The target was a putative acyl-CoA binding protein from Trypanosoma.

Target sequence: MVEETLDEKFQRLSKTLGVKATRPRMSIQTKLDLYGLWHQATGGPVKTPKPSRVNVVASTKWNARKKYEKLSKDEAKRKFVELAEKVVPPSNL

Starting antibody Fv, with the heavy and light chains each numbered sequentially: VH: QVQLVESGGGVVRPGRSLRLSCAASGFTFSSYDMNWVRQAPGKGLEWVAYIISGGSQKYYRDSVKGRFTISRDDSKNTLYLQMNSLRTEDTAVYYCARFLNIYNTKPKPPKDGDVWGLGTTVTVSS VL: DIVMTQSPLSLSVTPGEPASISCRSSQSLLNFFDQNALDWYLQKPGHSPQLLIYLASKRYSGVPDRFSGSGSGTEYTLKISRVEAEDVGVYYCMQDVIYPYTFGQGTKLEIK

Folding the sequences together gives this model.
């Protein structure tokens, strides 16, 4: 059995979370952390200006990205995988 | 080069069974999710079934649930579709497909990120 | 299931002129990460489908820049800035946000 690389784990867990049928239940804070870490890992620091706080959804998502802005893409990827593995059932591979 | 080759199609009467195979080459088959897509004569594309890498999760369109089973044998680099209780409306060309993984972190998808076979024809008629 | 509705179902275009195909979904196609999980395929006569656009607006490898995609949420558009003879075939949108994955009915493009 070949061990998954970090990149392979990231892609598998990202797909599991991205597709509604396979996404596990989790707290709102865990969803926001996974969202922020994923965007940091794939696109780096948030580059858009902070939304108006009247737009609660956009502001909350922006803050979730901002939280992780100092992580390198690789560090964000590792933390994403660590957190996702806590909520996604173990692979049967 | 990445390649998918379907086989096992044929002409059968309603109520009979067929097993389709899809031989994969040119990539690490065990690392990828796989799909079956069909197309009835003169009609559009219709997704049929999906199996995750490793095979632990499978999904089907409603019209084939309980009749069709998707499976994989990673040691043989082969995807299967067991089709039982065939109906005339199952008549189609069946494609084996590996869809692009949109969660890839690389800036450009590889040329062979979305791969389809040429299809195998299933005709169900009395 | 997410119903995907294309319009028009058929197009006849003079070479060199633009074409536009729309795709509407019965539900939002935004996935968990706020990506628009909508793909465009071309099936040329006698061939398997080939991917043109993924994530609503990103061109797949080898696709000419006269093809562009746009839209979000429930409404998406594929545009061809100048139609060429090689663009003949049937265009499908597909959502990949929730199983079962679903295609639009197809839009047949022909040259006048």
């Amino acid at each position: 059995m070949v061990e998954e690389t970090l990149d392979e784990k990231f892609q598998r867990l990202s797909k599991t979370l991205g597709v509604k049928a396979t996404r596990p239940r989790m707290s709102i804070q865990t969803k926001l952390d996974l969202y922020g870490l994923w965007h940091q890992a794939t696109g780096g620091p948030v580059k858009t200006p902070k939304p108006s706080r009247v737009n609660v959804v956009a502001s909350t998502k922006w803050n979730a990205r901002k939280k992780y802005e100092k992580l390198s893409k690789d560090e964000a990827k590792r933390k994403f995988v660590e957190l996702a593995e806590k909520v996604v059932p173990p692979s049967n591979l | 080069q990445v390649q998918l080759v379907e086989s096992g199609g044929g002409v059968v009467r309603p109520g009979r069974s067929l097993r389709l195979s899809c031989a994969a080459s040119g990539f690490t088959f065990s690392s990828y999710d796989m799909n079956w897509v069909r197309q009835a004569p003169g009609k559009g594309l219709e997704w049929v079934a999906y199996i995750i890498s490793g095979g632990s999760q499978k999904y089907y369109r409603d019209s084939v649930k309980g009749r069709f089973t998707i499976s994989r044998d990673d040691s043989k680099n082969t995807l299967y579709l067991q089709m039982n209780s065939l109906r005339t409306e199952d008549t189609a060309v069946y494609y084996c497909a590996r869809f692009l993984n949109i969660y890839n972190t690389k800036p450009k998808p590889p040329k062979d990120g979305d791969v389809w076979g040429l299809g195998t024809t299933v005709t169900v008629s009395s | 299931d997410i119903v995907m509705t294309q319009s028009p179902l058929s197009l006849s275009v003079t070479p060199g002129e633009p074409a536009s195909i729309s795709c509407r979904s019965s539900q939002s196609l935004l996935n968990f990460f706020d990506q628009n999980a909508l793909d465009w395929y071309l099936q040329k006569p006698g061939h398997s489908p080939q991917l043109l656009i993924y994530l609503a607006s990103k061109r797949y490898s080898g696709v000419p820049d006269r093809f562009s995609g746009s839209g979000s949420g429930t409404e998406y558009t594929l545009k061809i800035s100048r139609v060429e003879a090689e663009d003949v075939g049937v265009y499908y949108c597909m959502q990949d946000v929730i199983y079962p994955y679903t295609f639009g009915q197809g839009t047949k493009l022909e040259i006048k």

All structures and mutation effects described here were predicted computationally rather than measured.

## Variant 1: heavy S56M

Computationally, the antibody carrying heavy S56M bound comparably to the parent sequence, the best design up to that point. In CDR-H2, the serine had only grazed target N92, whereas the longer methionine lay against both N92 and L93. The extra contact at the target's C-terminal tip brought no evident benefit, and the mutation was not kept.

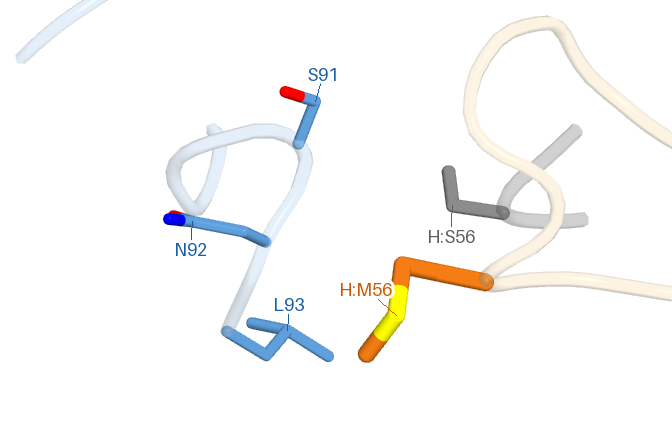
Heavy S56M beside target S91, N92 and L93, with the old side chain in gray, the new one in orange and target residues in blue. In every panel, a dashed line is a polar contact in that particular model; the text follows the consensus of the predictions, so the two can differ.

## Variant 2: heavy D33R and Y103N, light I98E

The prediction for heavy D33R, heavy Y103N and light I98E together was a neutral change. Heavy R33 gave up the aspartate's salt bridge to target K15, but stayed against that lysine and hydrogen-bonded to T16 and the R12 backbone. Heavy N103 traded the tyrosine's contacts with target K15 and G18 for F10, W38 and a hydrogen bond to S14. Light E98 largely lost touch with target K20. Gains and losses may have cancelled, and the parent sequence stayed.

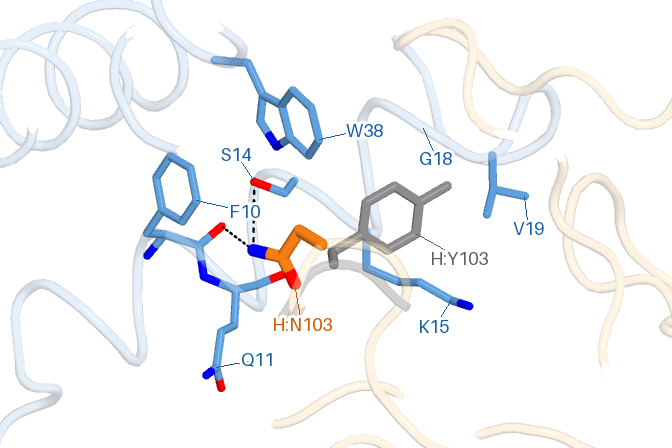
Heavy Y103N among target F10, S14, K15, G18 and W38.

## Variant 3: heavy G55I

The antibody with heavy G55I was predicted to match the parent sequence. Isoleucine gave this CDR-H2 position a contact with target N92 that glycine had lacked. Meanwhile, heavy N104 met target Q11 and heavy T105 left target T42. Hydrophobic bulk near the target's tail again seemed to offer little, and glycine was retained.

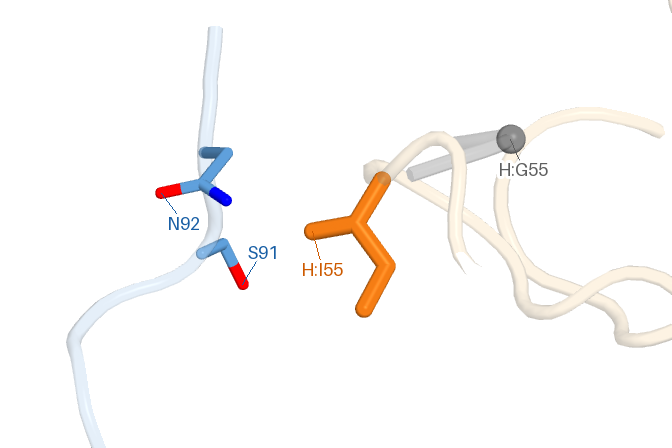
Heavy G55I near target S91 and N92.

## Variant 4: heavy I52N

Our calculations indicated that heavy I52N favored complex formation. The mutation replaced a hydrophobic CDR-H2 side chain with a polar amide of similar size. Neither residue made a persistent contact with the target, so the contacts did not explain the gain. This variant became the parent sequence.

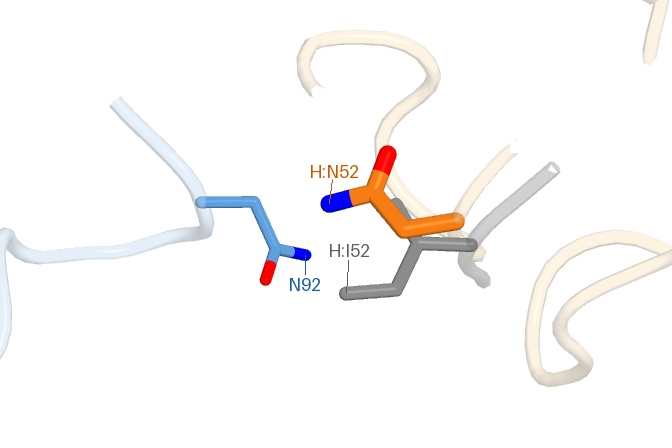
Heavy I52N shown with target N92.

## Variant 5: light F33Y

In the model, the antibody carrying light F33Y bound about as well as the parent sequence. The CDR-L1 phenylalanine had nestled among S14, G18, W38 and F80 on the target's helices. Tyrosine kept most of that seat and hydrogen-bonded to the target S14 backbone, but lost F80, while heavy T105 lost target F10. The hydroxyl appeared to be tolerated without adding anything overall, so phenylalanine stayed.

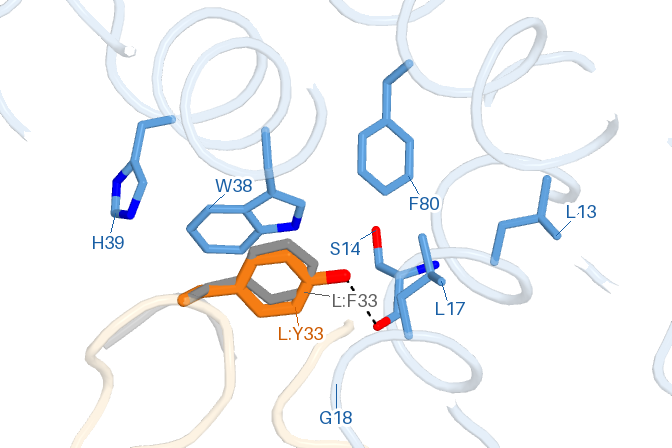
Light F33Y among target S14, G18, W38, H39 and F80.

## Variant 6: light F32D

Light F32D amounted to a predicted setback. The CDR-L1 phenylalanine had rested against target R23, K31 and L34. Aspartate formed a salt bridge with R23 but no longer reached K31 or L34. Even with new CDR-H3 contacts to target Q11, K15 and V19, a charge pair was apparently a poor substitute for a ring that could cover leucine and the long stems of arginine and lysine. The mutation was dropped.

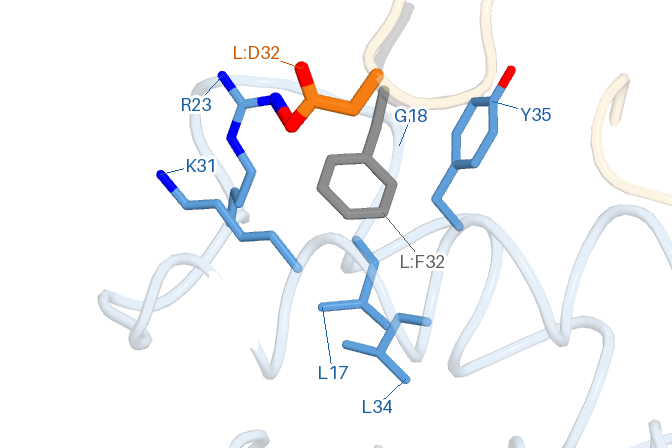
Light F32D with target R23, K31 and L34.

## Variant 7: heavy S53H

The antibody with heavy S53H was expected to perform on a par with the parent sequence. Histidine reached from CDR-H2 to target R12, where serine had made no lasting contact. Simply touching more of the target from this loop did not seem to be enough, and serine was kept.

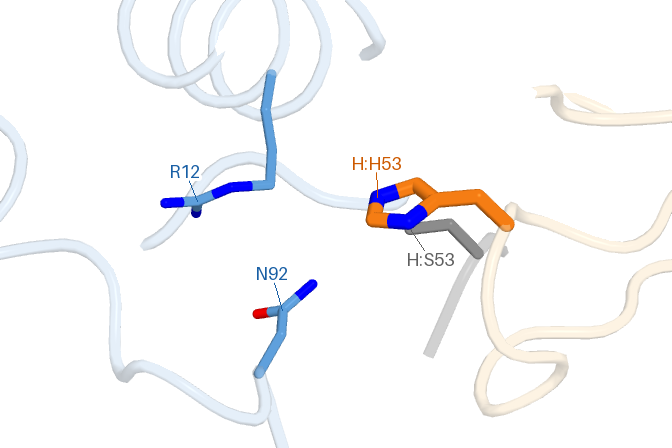
Heavy S53H near target R12 and N92.

## Variant 8: heavy S56R, light F33Y and V97I

Our calculations indicated that heavy S56R, light F33Y and light V97I were jointly neutral toward complex formation. Heavy R56 hydrogen-bonded to the target P90 backbone, and light Y33 again exchanged target F80 for a bond to the S14 backbone. Light I97 preserved valine's hydrogen bond with target K20, which ran between main chains and needed no particular side-chain group. None of these mutations was carried forward.

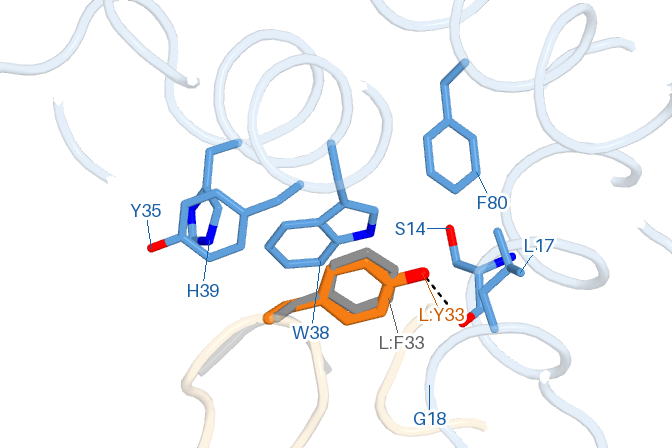
Light F33Y with target S14, L17, G18, W38 and F80.

## Variant 9: heavy Y103G

Computationally, the antibody carrying heavy Y103G bound far less favorably than the parent sequence. The CDR-H3 tyrosine had lain along a target helix, across S14, K15 and G18. Glycine made only glancing contacts, and light F32 also slipped off target L34. Removing the ring probably left the helix face uncovered, and glycine's flexibility may have loosened the loop as well. Tyrosine stayed.

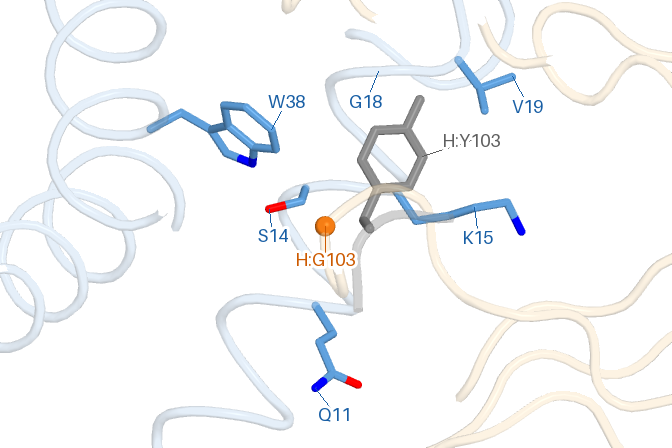
Heavy Y103G beside target Q11, S14, K15, G18 and W38.

## Variant 10: heavy Y32H and N101D, light D96R

The computed verdict on heavy Y32H, heavy N101D and light D96R was an improvement. In CDR-H3, heavy N101 had only brushed target Q11 and K15, whereas aspartate settled against Q11 and hydrogen-bonded to it. Neither heavy H32 nor light R96 engaged the target consistently. Elsewhere, heavy T105 lost target F10, light F33 lost target G18, and light V97 lost its backbone bond to target K20.

A carboxylate is a good acceptor for a glutamine amide, making heavy D101 a plausible contributor, but no variant isolated it. All three mutations entered the parent sequence.

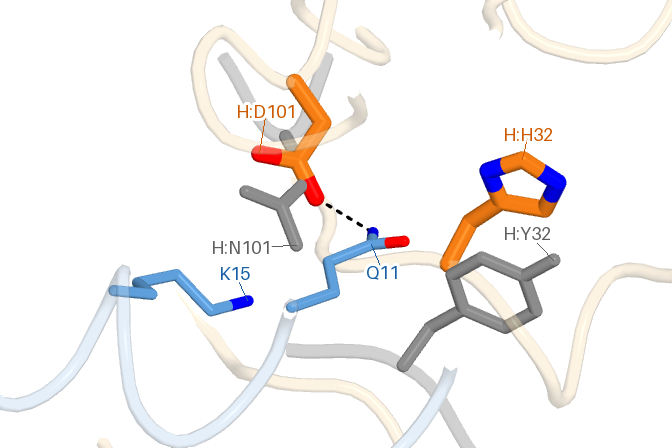
Heavy N101D and heavy Y32H with target Q11 and K15.

## Variant 11: light I98D

The antibody with light I98D was predicted to outbind the parent sequence. In CDR-L3, aspartate kept isoleucine's contact with target K20 and added a hydrogen bond to the A21 backbone. The main-chain bond between light V97 and target K20 returned, and heavy Y50 came against target K15. A short, negatively charged acceptor probably suited this spot beside a lysine; the longer glutamate in variant 2, tested with other mutations, had made no such bond. Light D98 joined the parent sequence.

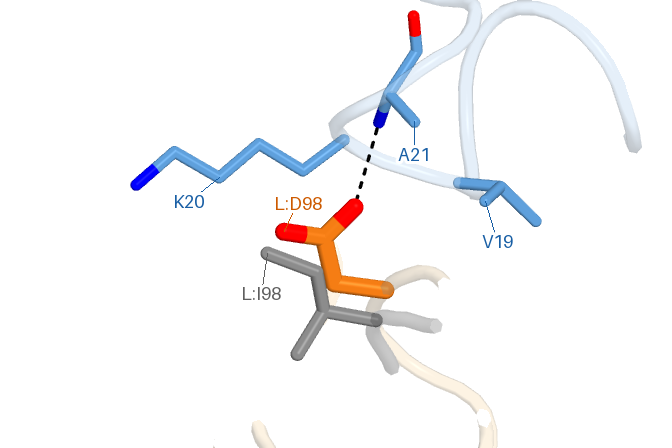
Light I98D beside target V19, K20 and A21.

## Variant 12: light Y101V

By our calculations, light Y101V neither favored nor disfavored complex formation. This CDR-L3 tyrosine had merely skimmed target K15 and V19. Valine made no stable contact, and heavy Y50 drew away from target K15. Unlike heavy Y103, this ring seemed peripheral, but removing it gained nothing and the parent sequence was unchanged.

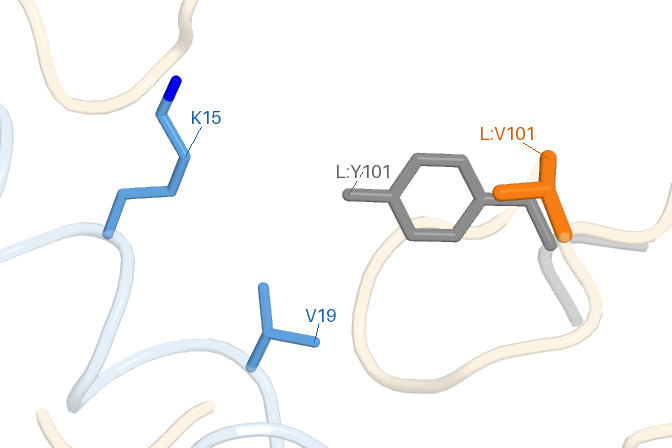
Light Y101V near target K15 and V19.

## Variant 13: light F33N

As modelled, the antibody carrying light F33N bound less favorably than the parent sequence. Asparagine still touched target W38 and kept the main-chain hydrogen bond to H39, but lost S14, L17, G18 and F80. Its neighbor, light F32, also came away from target R23, K31 and L34. The small polar side chain probably underfilled the site and unsettled CDR-L1, which new hydrogen bonds elsewhere to target K15 and K20 did not offset. The mutation was set aside.

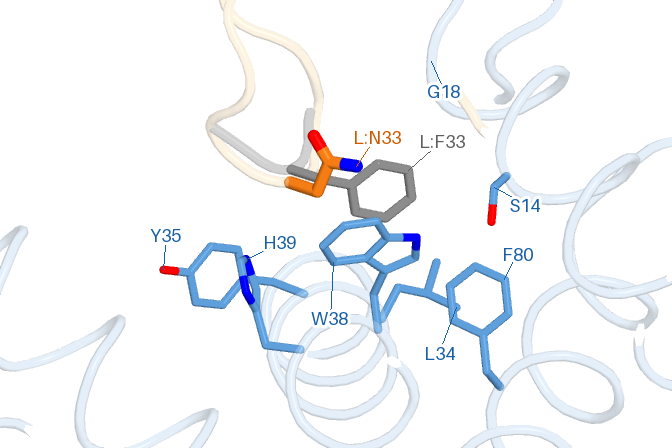
Light F33N among target S14, G18, L34, W38, H39 and F80.

## Variant 14: heavy I102F, light F33Y and Q35L

Taken together, heavy I102F, light F33Y and light Q35L were a neutral change in the predictions. Heavy position 102 had no regular target partner before or after, and light L35 leaned on target W38 as glutamine had. Light Y33 bonded to the target S14 backbone while giving up L17 and F80. Heavy K106 gained a salt bridge to target D7, and heavy Y103 swapped target G18 for W38. These looked like even trades, and none was adopted.

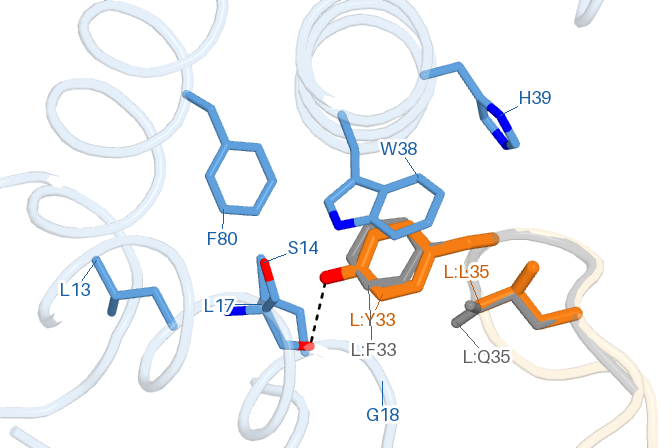
Light F33Y and light Q35L with target S14, L17, G18, W38 and F80.

## Variant 15: heavy Y103D, light F33R and Y101F

The antibody with heavy Y103D, light F33R and light Y101F was predicted to underperform the parent sequence by a wide margin. Heavy D103 hydrogen-bonded through its backbone to target S14 and W38 but left G18. Light R33 bonded to the target S14 backbone yet lost L17, G18 and F80, while light F32 lost target R23 and K31. Light F101 had no sustained contact. Replacing two central rings with charges was the likely cause, although their effects could not be separated. The parent sequence stood.

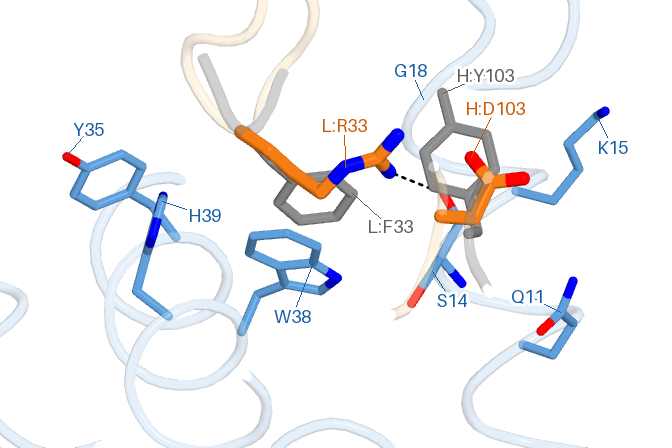
Light F33R and heavy Y103D among target S14, K15, G18, W38 and H39.

## Variant 16: heavy Y50F

Our calculations indicated that heavy Y50F was neutral toward complex formation. Either ring at this CDR-H2 position sat against target K15, suggesting that the tyrosine hydroxyl contributed little. With no advantage to the swap, tyrosine was retained.

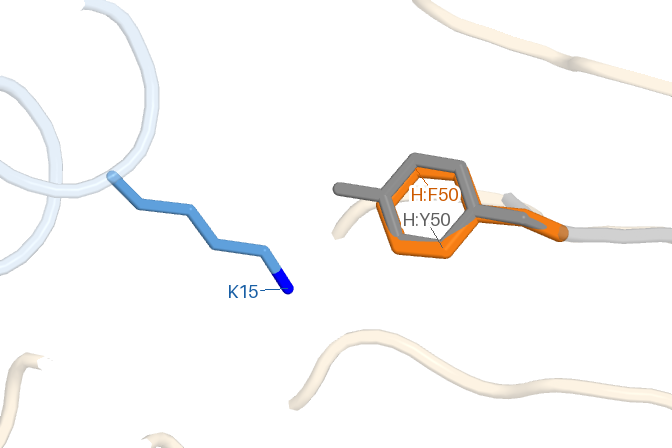
Heavy Y50F beside target K15.

## Variant 17: light F33I

Computationally, the antibody carrying light F33I bound less well than the parent sequence. Like asparagine, isoleucine held on to target W38 and the main-chain bond to H39 but lost S14, L17, G18 and F80. Light F32 shifted onto target S14 and G18, abandoning R23, K31 and L34. Since tyrosine had been tolerated, the site appeared to need a broad, flat ring more than hydrophobicity alone. The mutation was not kept.

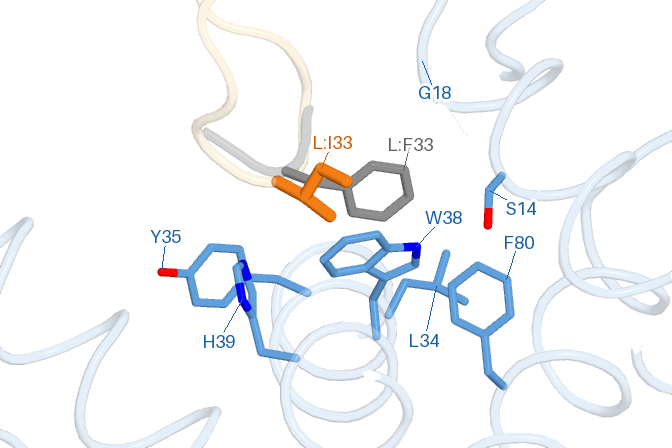
Light F33I among target S14, G18, L34, W38, H39 and F80.

## What the predictions favored

The best design was variant 11, which carried heavy Y32H, I52N and N101D with light D96R and I98D. It was predicted to bind far better than the starting antibody, and its interface was modelled with confidence.

Its sequence: VH: QVQLVESGGGVVRPGRSLRLSCAASGFTFSSHDMNWVRQAPGKGLEWVAYINSGGSQKYYRDSVKGRFTISRDDSKNTLYLQMNSLRTEDTAVYYCARFLDIYNTKPKPPKDGDVWGLGTTVTVSS VL: DIVMTQSPLSLSVTPGEPASISCRSSQSLLNFFDQNALDWYLQKPGHSPQLLIYLASKRYSGVPDRFSGSGSGTEYTLKISRVEAEDVGVYYCMQRVDYPYTFGQGTKLEIK

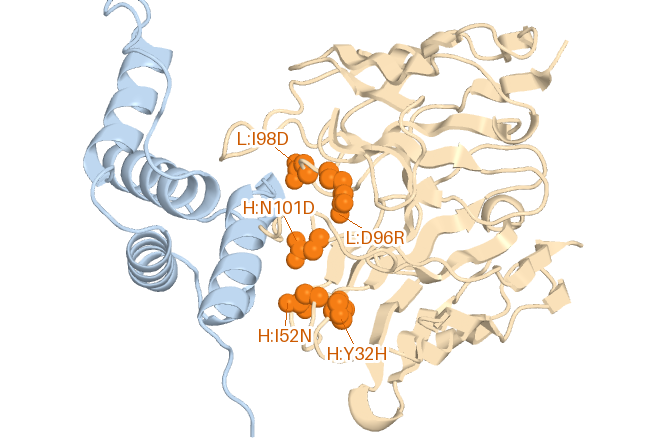
The whole final complex, with the target in pale blue, the antibody in pale orange and side chains that differ from the start as orange spheres.

Above all, the predictions favored aromatic rings against the target's helices. Light F33 filled the site lined by target S14, L17, G18, W38 and F80, where tyrosine also served. Light F32 covered target L17, R23, K31 and L34. Heavy Y103 spanned target S14, K15 and G18, although asparagine was tolerated there in one combination.

Around those rings, the favored design placed short acidic side chains. Light D98, beside target K20 and bonded to the A21 backbone, helped as a single mutation. Heavy D101, bonded to target Q11, was supported only together with heavy H32 and light R96. Salt bridges joined heavy D33 to target K15 and light D34 to target K61, though neither was tested alone. Asparagine was also preferred to isoleucine at heavy 52, for no reason visible in the contacts.

The changes to avoid, by these predictions, were aspartate at light 32, asparagine or isoleucine at light 33, glycine at heavy 103, and charges at light 33 and heavy 103 together. Larger side chains at heavy 53, 55 and 56 added contacts without a predicted benefit. The modelled target favored a binder that kept its aromatic core and had well-placed hydrogen-bond acceptors around it.